# Nanobody mutations against a bacterial FeoA-like protein

The target is a bacterial ferrous iron transporter FeoA-like domain-containing protein.

Target sequence: MFRNAEETGQSNIRPLSLIKAGENVKLISIAGGQQLQARMLALGLLPGTSMEVLKNRSDGPVIIIVKGSRLVLGRGMSQDIMVC

Starting nanobody, numbered sequentially along the chain: QVQLQESGGGLVQAGGSLRLSCAASGTIGSILLMGWYRQAPGKERELVASIDRDGRPAYADSVKGRFTISRDNAKNTVYLQMNSLKPEDTAVYYCAVFIPSPVIPGYLIRYWGQGTQVTVSS

Structure prediction before any mutation:
Amino acid sequence: MFRNAEETGQSNIRPLSLIKAGENVKLISIAGGQQLQARMLALGLLPGTSMEVLKNRSDGPVIIIVKGSRLVLGRGMSQDIMVC
Amino acid sequence: QVQLQESGGGLVQAGGSLRLSCAASGTIGSILLMGWYRQAPGKERELVASIDRDGRPAYADSVKGRFTISRDNAKNTVYLQMNSLKPEDTAVYYCAVFIPSPVIPGYLIRYWGQGTQVTVSS
Repeated sequence: MFRNAEETGQSNIRPLSLIKAGENVKLISIAGGQQLQARMLALGLLPGTSMEVLKNRSDGPVIIIVKGSRLVLGRGMSQDIMVC
Repeated sequence: QVQLQESGGGLVQAGGSLRLSCAASGTIGSILLMGWYRQAPGKERELVASIDRDGRPAYADSVKGRFTISRDNAKNTVYLQMNSLKPEDTAVYYCAVFIPSPVIPGYLIRYWGQGTQVTVSS
């Protein structure tokens, strides 16, 4: 029972798929099922994790950096990840 | 349970405008985010605009400057004003709302509308 997205209500909350390349954001919540949650946990992605968006073109995957590692996220998955 | 009803779609010539509406009803708790998605034939559903509880919008690059998302909290309704429409905007448009899970912190429940067709002729 950590914080939920409502406890960060001052934040500008957006889906990751709408974040411009070069922006730094923090993971707030996810709207995916247990498969997405399990995959994100396996990658060490938790609420509060900071990330930088390297590439986000509408015709391809979203590429982020987390703790120095480059991660490639599908377009559909990035629409289910909420950041501020 | 939350039900969403979109309206406002139709046929319009390139350069024209349409305004979509989506009313949410049912057992409505705190809605964290509302959004508009679209799906063109043969393509994946893509998010084009979102708006948070405080009215802060975000847009896909393909619609910036042409589309405006807004919400009326008293009516639990989200709008998409679409100006300068292009044939490439032709798609079924879906609204969605995101509500925090009462069970799992950090988890959101997403509800979809039924979709409304927007067709932009050249």

All structures here are computer models, and the effects on binding are predicted from them rather than measured.

## Step 1: D52M

What happens when methionine replaces Asp52 in the binder's CDR2?

Prediction: D52M ranks far lower than the parent sequence and is dropped. Asp52 hydrogen-bonds to the backbone of target Ile13, whereas the mutant cannot be placed reliably on the target. Methionine is longer and largely nonpolar, so it is probably a poor partner for this stretch of loop backbone.

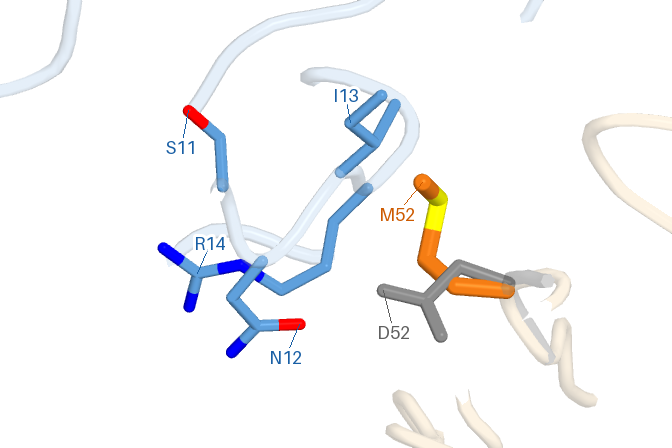
D52M, laid onto the parent's pose near target Ser11 to Arg14, with the old side chain gray, the new one orange and target residues blue. Throughout, dashed lines are the polar contacts of just the one model drawn; the text goes by what most predictions agree on, which may be fewer bonds.

## Step 2: R110N

How does the design fare with asparagine in place of CDR3's Arg110?

Prediction: It ranks far lower, so Arg110 stays. The arginine forms a salt bridge with target Asp80, and with Asn110 the binding pose becomes uncertain. Asparagine has neither the charge nor the reach of arginine, which suggests that this pairing helps anchor the nanobody.

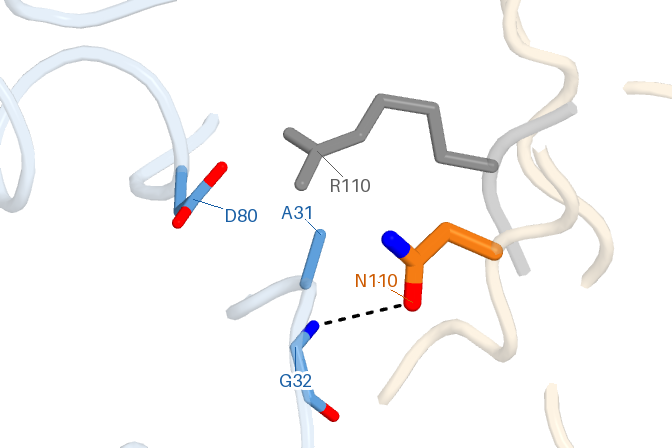
R110N beside target Ala31, Gly32 and Asp80.

## Step 3: P105V

What does exchanging Pro105 for valine do in CDR3?

Prediction: The ranking holds about level, and the parent sequence is retained. Pro105 only grazes target Phe2 and Arg3, and Val105 finds no lasting partner. This peripheral position seems not to need proline's rigid ring.

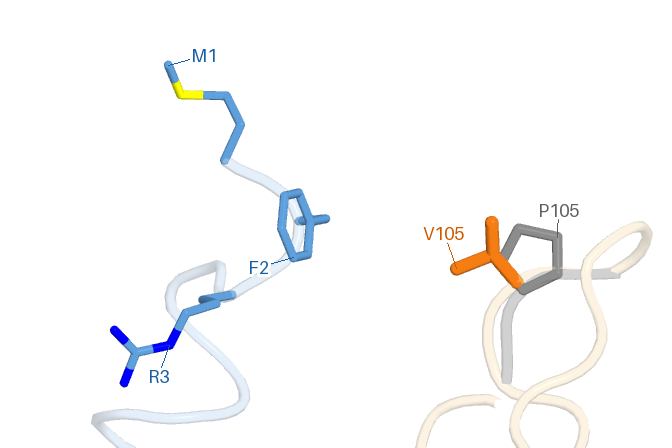
P105V near target Met1, Phe2 and Arg3.

## Step 4: R53F

What follows from putting phenylalanine at Arg53 in CDR2?

Prediction: R53F ranks about the same and is not adopted. Arg53 just brushes target Glu6, so there is probably little to lose, and Phe53 makes no consistent contact. Elsewhere, binder Leu108 loses its packing against target Ile30 and Met82 with no evident cost.

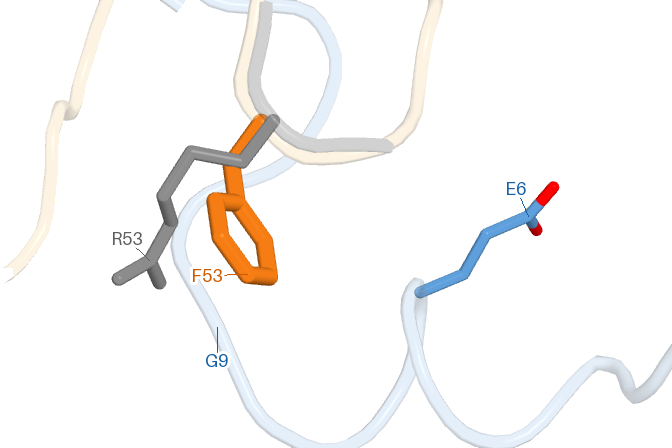
R53F near target Glu6 and Gly9.

## Step 5: L33F

How does the binder respond when Leu33 in CDR1 becomes phenylalanine?

Prediction: The mutant ranks far lower and is discarded. Leu33 rests against target Pro15 and Met82, but Phe33 yields no trustworthy model of the complex. Both side chains are hydrophobic, so the likely problem is shape: a broad, rigid ring may not fit where branched leucine does.

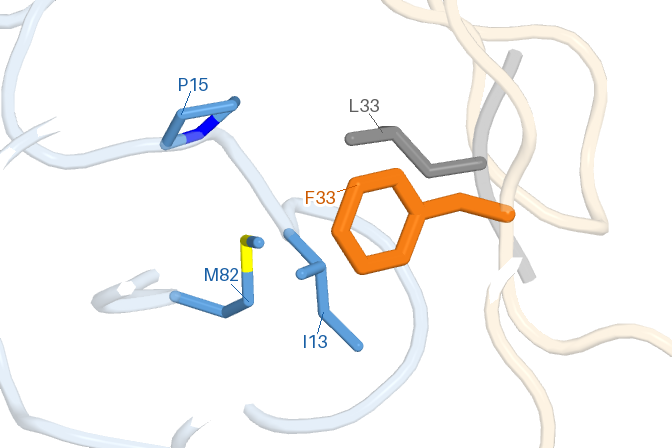
L33F with target Ile13, Pro15 and Met82.

## Step 6: F98W

What is the effect of enlarging CDR3's Phe98 to tryptophan?

Prediction: The rank is essentially unchanged, and Phe98 stays. Phenylalanine lies against target Ala31 and Met82, while tryptophan keeps only Met82. Binder Leu33 also loses target Met82, binder Leu108 loses target Ile30, and binder Asp52 loses its hydrogen bond to target Ile13. The contacts do not explain the level result, and they caution against blaming step 1 on that hydrogen bond alone.

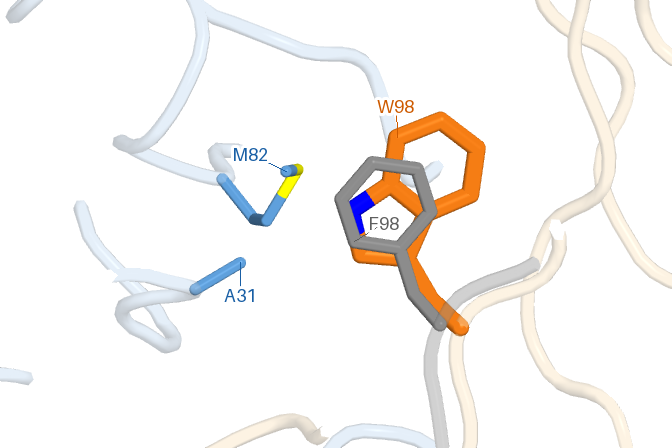
F98W against target Ala31 and Met82.

## Step 7: R56N

What happens when Arg56 in CDR2 is shortened to asparagine?

Prediction: R56N ranks higher and becomes the parent sequence. Arg56 packs against target Asn12, and Asn56 keeps that contact while adding a hydrogen bond to target Ser11. A short amide can both donate and accept hydrogen bonds, which plausibly suits this polar loop better than a long, flexible, charged chain.

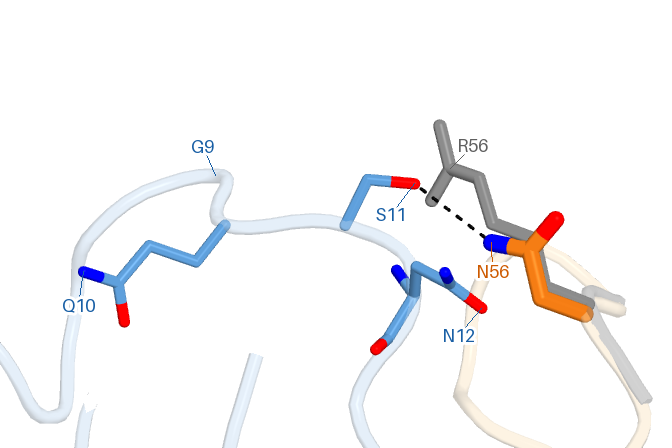
R56N beside target Gly9, Gln10, Ser11 and Asn12.

## Step 8: G106H

What comes of giving CDR3's Gly106 a histidine side chain?

Prediction: The design ranks higher, and G106H joins R56N in the parent sequence. Gly106 makes a backbone-to-backbone hydrogen bond with Ile30, in a target strand. His106 preserves it, hydrogen-bonds to the backbone of target Ile28, and packs against target Ser29 and Pro47. The gain probably comes from reaching surface that glycine leaves unused while keeping the backbone pairing intact.

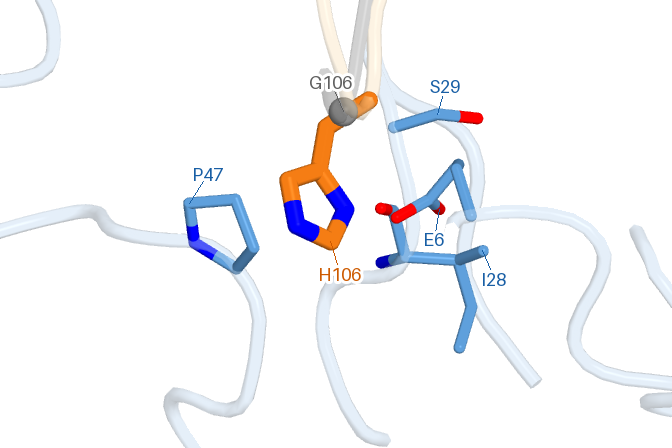
G106H with target Glu6, Ile28, Ser29 and Pro47.

## Step 9: L33W and N56Y

How do tryptophan at CDR1's Leu33 and tyrosine at CDR2's Asn56 fare together?

Prediction: The pair ranks far lower, and neither mutation is kept. Trp33 still touches target Pro15 and Met82, as leucine does. Tyr56 still packs against target Asn12 but lacks asparagine's hydrogen bond to target Ser11. Crowding at position 33 would agree with L33F, and the lost bond may also matter, but their effects cannot be separated here.

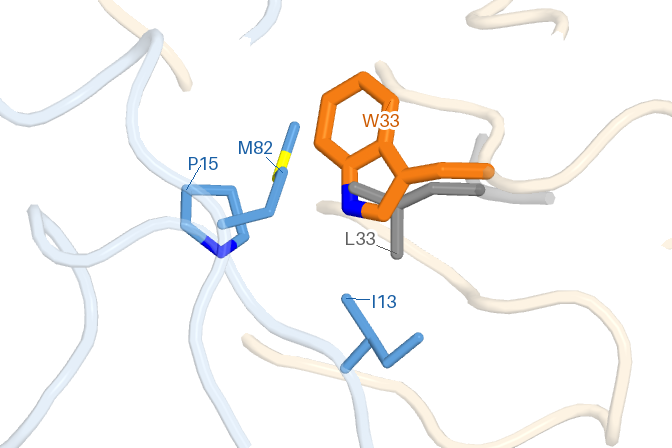
L33W with target Ile13, Pro15 and Met82.

## Step 10: R53H and Y107V

What results from combining histidine at CDR2's Arg53 with valine at CDR3's Tyr107?

Prediction: This combination ranks higher, and both mutations enter the parent sequence. Arg53 only skims target Glu7 in the preceding model, whereas His53 hydrogen-bonds to the backbone of target Gln10. Tyr107 packs against target Gly32 and hydrogen-bonds to its backbone; Val107 gives up those contacts and sits against Gln37 in a target helix. The new polar contact, the smaller side chain at 107, or both could be responsible.

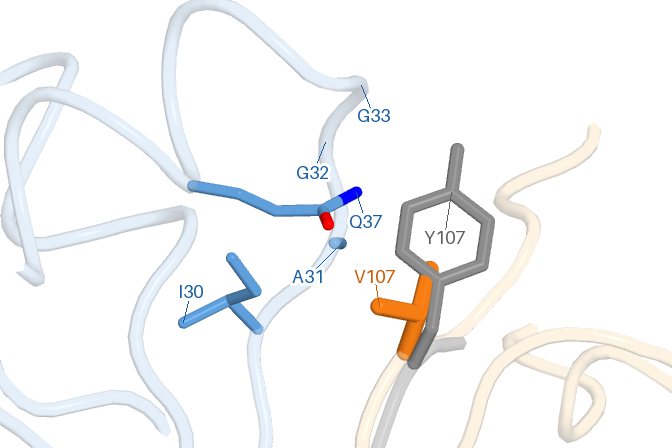
Y107V near target Ile30 to Gly33 and Gln37.

## Step 11: S50A

What happens when Ser50 in CDR2 is trimmed to alanine?

Prediction: S50A ranks about level with the parent sequence, which stays in place. Either residue packs against target Pro15. The serine hydroxyl appears dispensable, as might be expected beside a nonpolar proline ring.

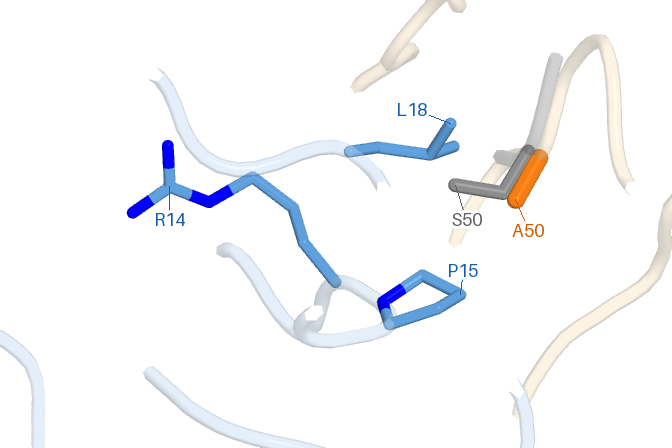
S50A with target Arg14, Pro15 and Leu18.

## Step 12: L32F

How does phenylalanine compare with Leu32 in CDR1?

Prediction: The two rank about equally, so leucine remains. Leu32 contacts target Ile13, and Phe32 reaches target Met82 as well. Binder Leu108 also picks up Met82, but binder His53 loses its hydrogen bond to target Gln10. These changes may offset one another. Unlike neighboring position 33, this site accommodates phenylalanine.

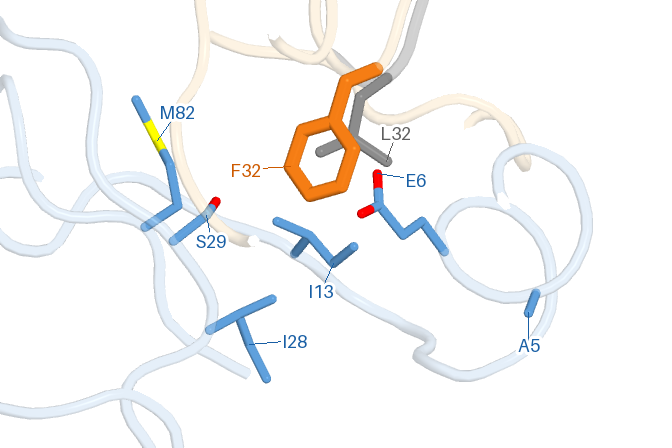
L32F among target residues including Ile13 and Met82.

## Step 13: P100S and L108M

What do serine at Pro100 and methionine at Leu108 do together in CDR3?

Prediction: They leave the ranking about where it is and are not carried forward. Pro100 packs against target Glu6, while Ser100 has no persistent contact. Met108 keeps leucine's packing with target Ser29 and Ala31 and its backbone hydrogen bond with target Ile30, but trades packing on Ile30 for target Met82. Elsewhere, binder Arg45 gains a backbone hydrogen bond to target Gln79, and binder Leu32 loses target Ile13. Each mutation may be neutral, or their effects may cancel.

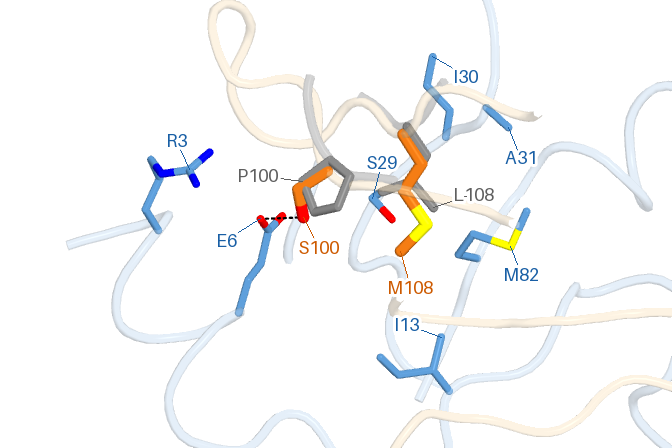
L108M and P100S with target residues including Glu6, Ser29, Ile30, Ala31 and Met82.

## Step 14: S30R

What is the effect of arginine in place of Ser30 in CDR1?

Prediction: There is no clear shift in rank, and Ser30 is retained. Serine has no regular contact with the target, and Arg30 only brushes target Glu7. Opposite charges likely contribute little when they meet so loosely.

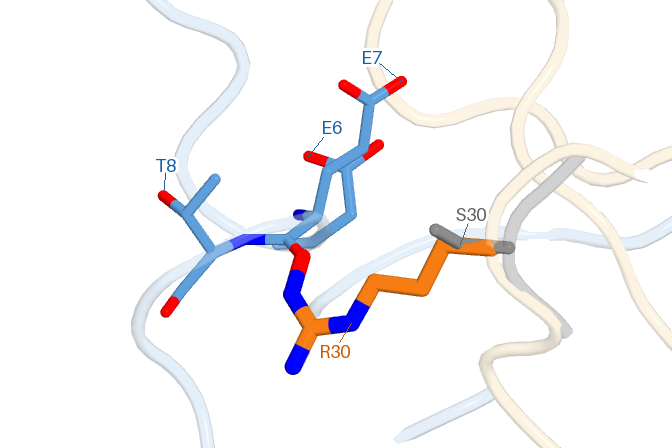
S30R near target Glu6, Glu7 and Thr8.

## Step 15: H106Y

How does the design fare when CDR3's His106 becomes tyrosine?

Prediction: It ranks about the same, and histidine stays. Tyr106 keeps the backbone hydrogen bond with target Ile30 and the packing against target Pro47. It loses the hydrogen bond to target Ile28 but meets target Phe2, while binder Pro100 gains contact with target Asn4. The shared feature, a ring against Pro47, may matter more than histidine's particular hydrogen bond.

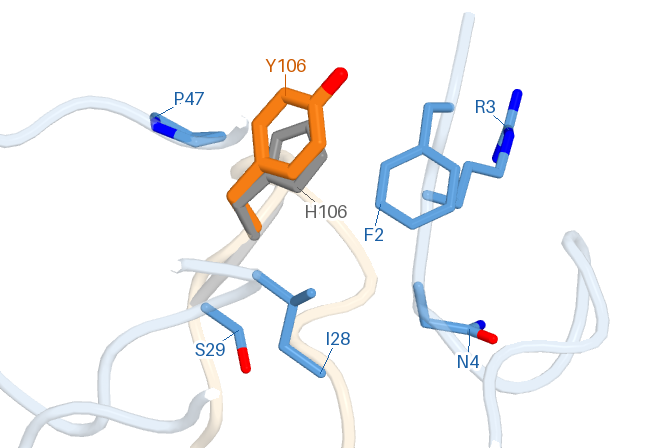
H106Y with target residues including Phe2, Ile28, Ser29 and Pro47.

## Step 16: F98Y

What happens when CDR3's Phe98 gains a hydroxyl as tyrosine?

Prediction: F98Y ranks on a par with the parent sequence and is set aside. Both rings lie against target Ala31 and Met82. Binder Tyr37, in the framework, gains contact with target Gln79, while binder Leu33 loses target Met82. Together with F98W, this suggests that the three aromatic residues serve similarly here.

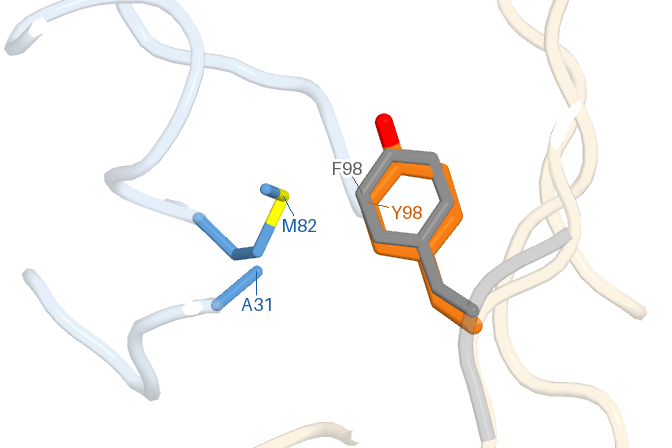
F98Y against target Ala31 and Met82.

## The resulting design

The best design overall is the parent sequence from step 10, carrying R53H, R56N, G106H and Y107V. It ranks far higher than the starting nanobody, and its interface is modelled with confidence.

Final sequence: QVQLQESGGGLVQAGGSLRLSCAASGTIGSILLMGWYRQAPGKERELVASIDHDGNPAYADSVKGRFTISRDNAKNTVYLQMNSLKPEDTAVYYCAVFIPSPVIPHVLIRYWGQGTQVTVSS

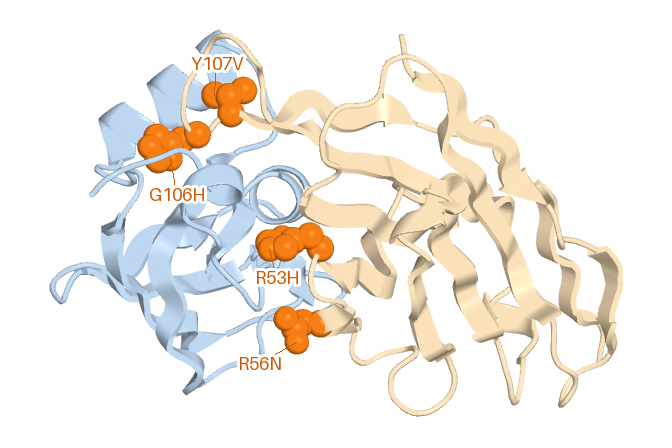
The whole final complex, with the target pale blue, the binder pale orange and the side chains that differ from the start as orange spheres.

## What does this target want from a binder?

Along the target loop from Gln10 to Ile13, the predictions favor compact, polar CDR2 side chains. Binder Asp52 hydrogen-bonds to the backbone of target Asn12 and Ile13, and binder Asn56 to target Ser11. Binder His53 reaches target Gln10, though its benefit is not separated from that of Val107.

Over target Ile13, Pro15 and Met82, they favor nonpolar packing, with leucine at binder position 33, leucine or phenylalanine at 32, and an aromatic ring at 98. Serine and alanine both suit binder position 50. Framework Leu47, which is never mutated, extends the interface to target Leu18 and Gln79.

At the target strand from Ile28 to Ile30, the models favor backbone pairing through binder positions 106 and 108, with histidine or tyrosine at 106 against target Pro47. Opposite target Asp80, they favor the long, positive side chain of binder Arg110.

The changes to avoid, by these predictions, are methionine at binder position 52, asparagine at 110, phenylalanine at 33, and the pairing of Trp33 with Tyr56. The mutations tried at peripheral binder positions 30 and 105 make little predicted difference.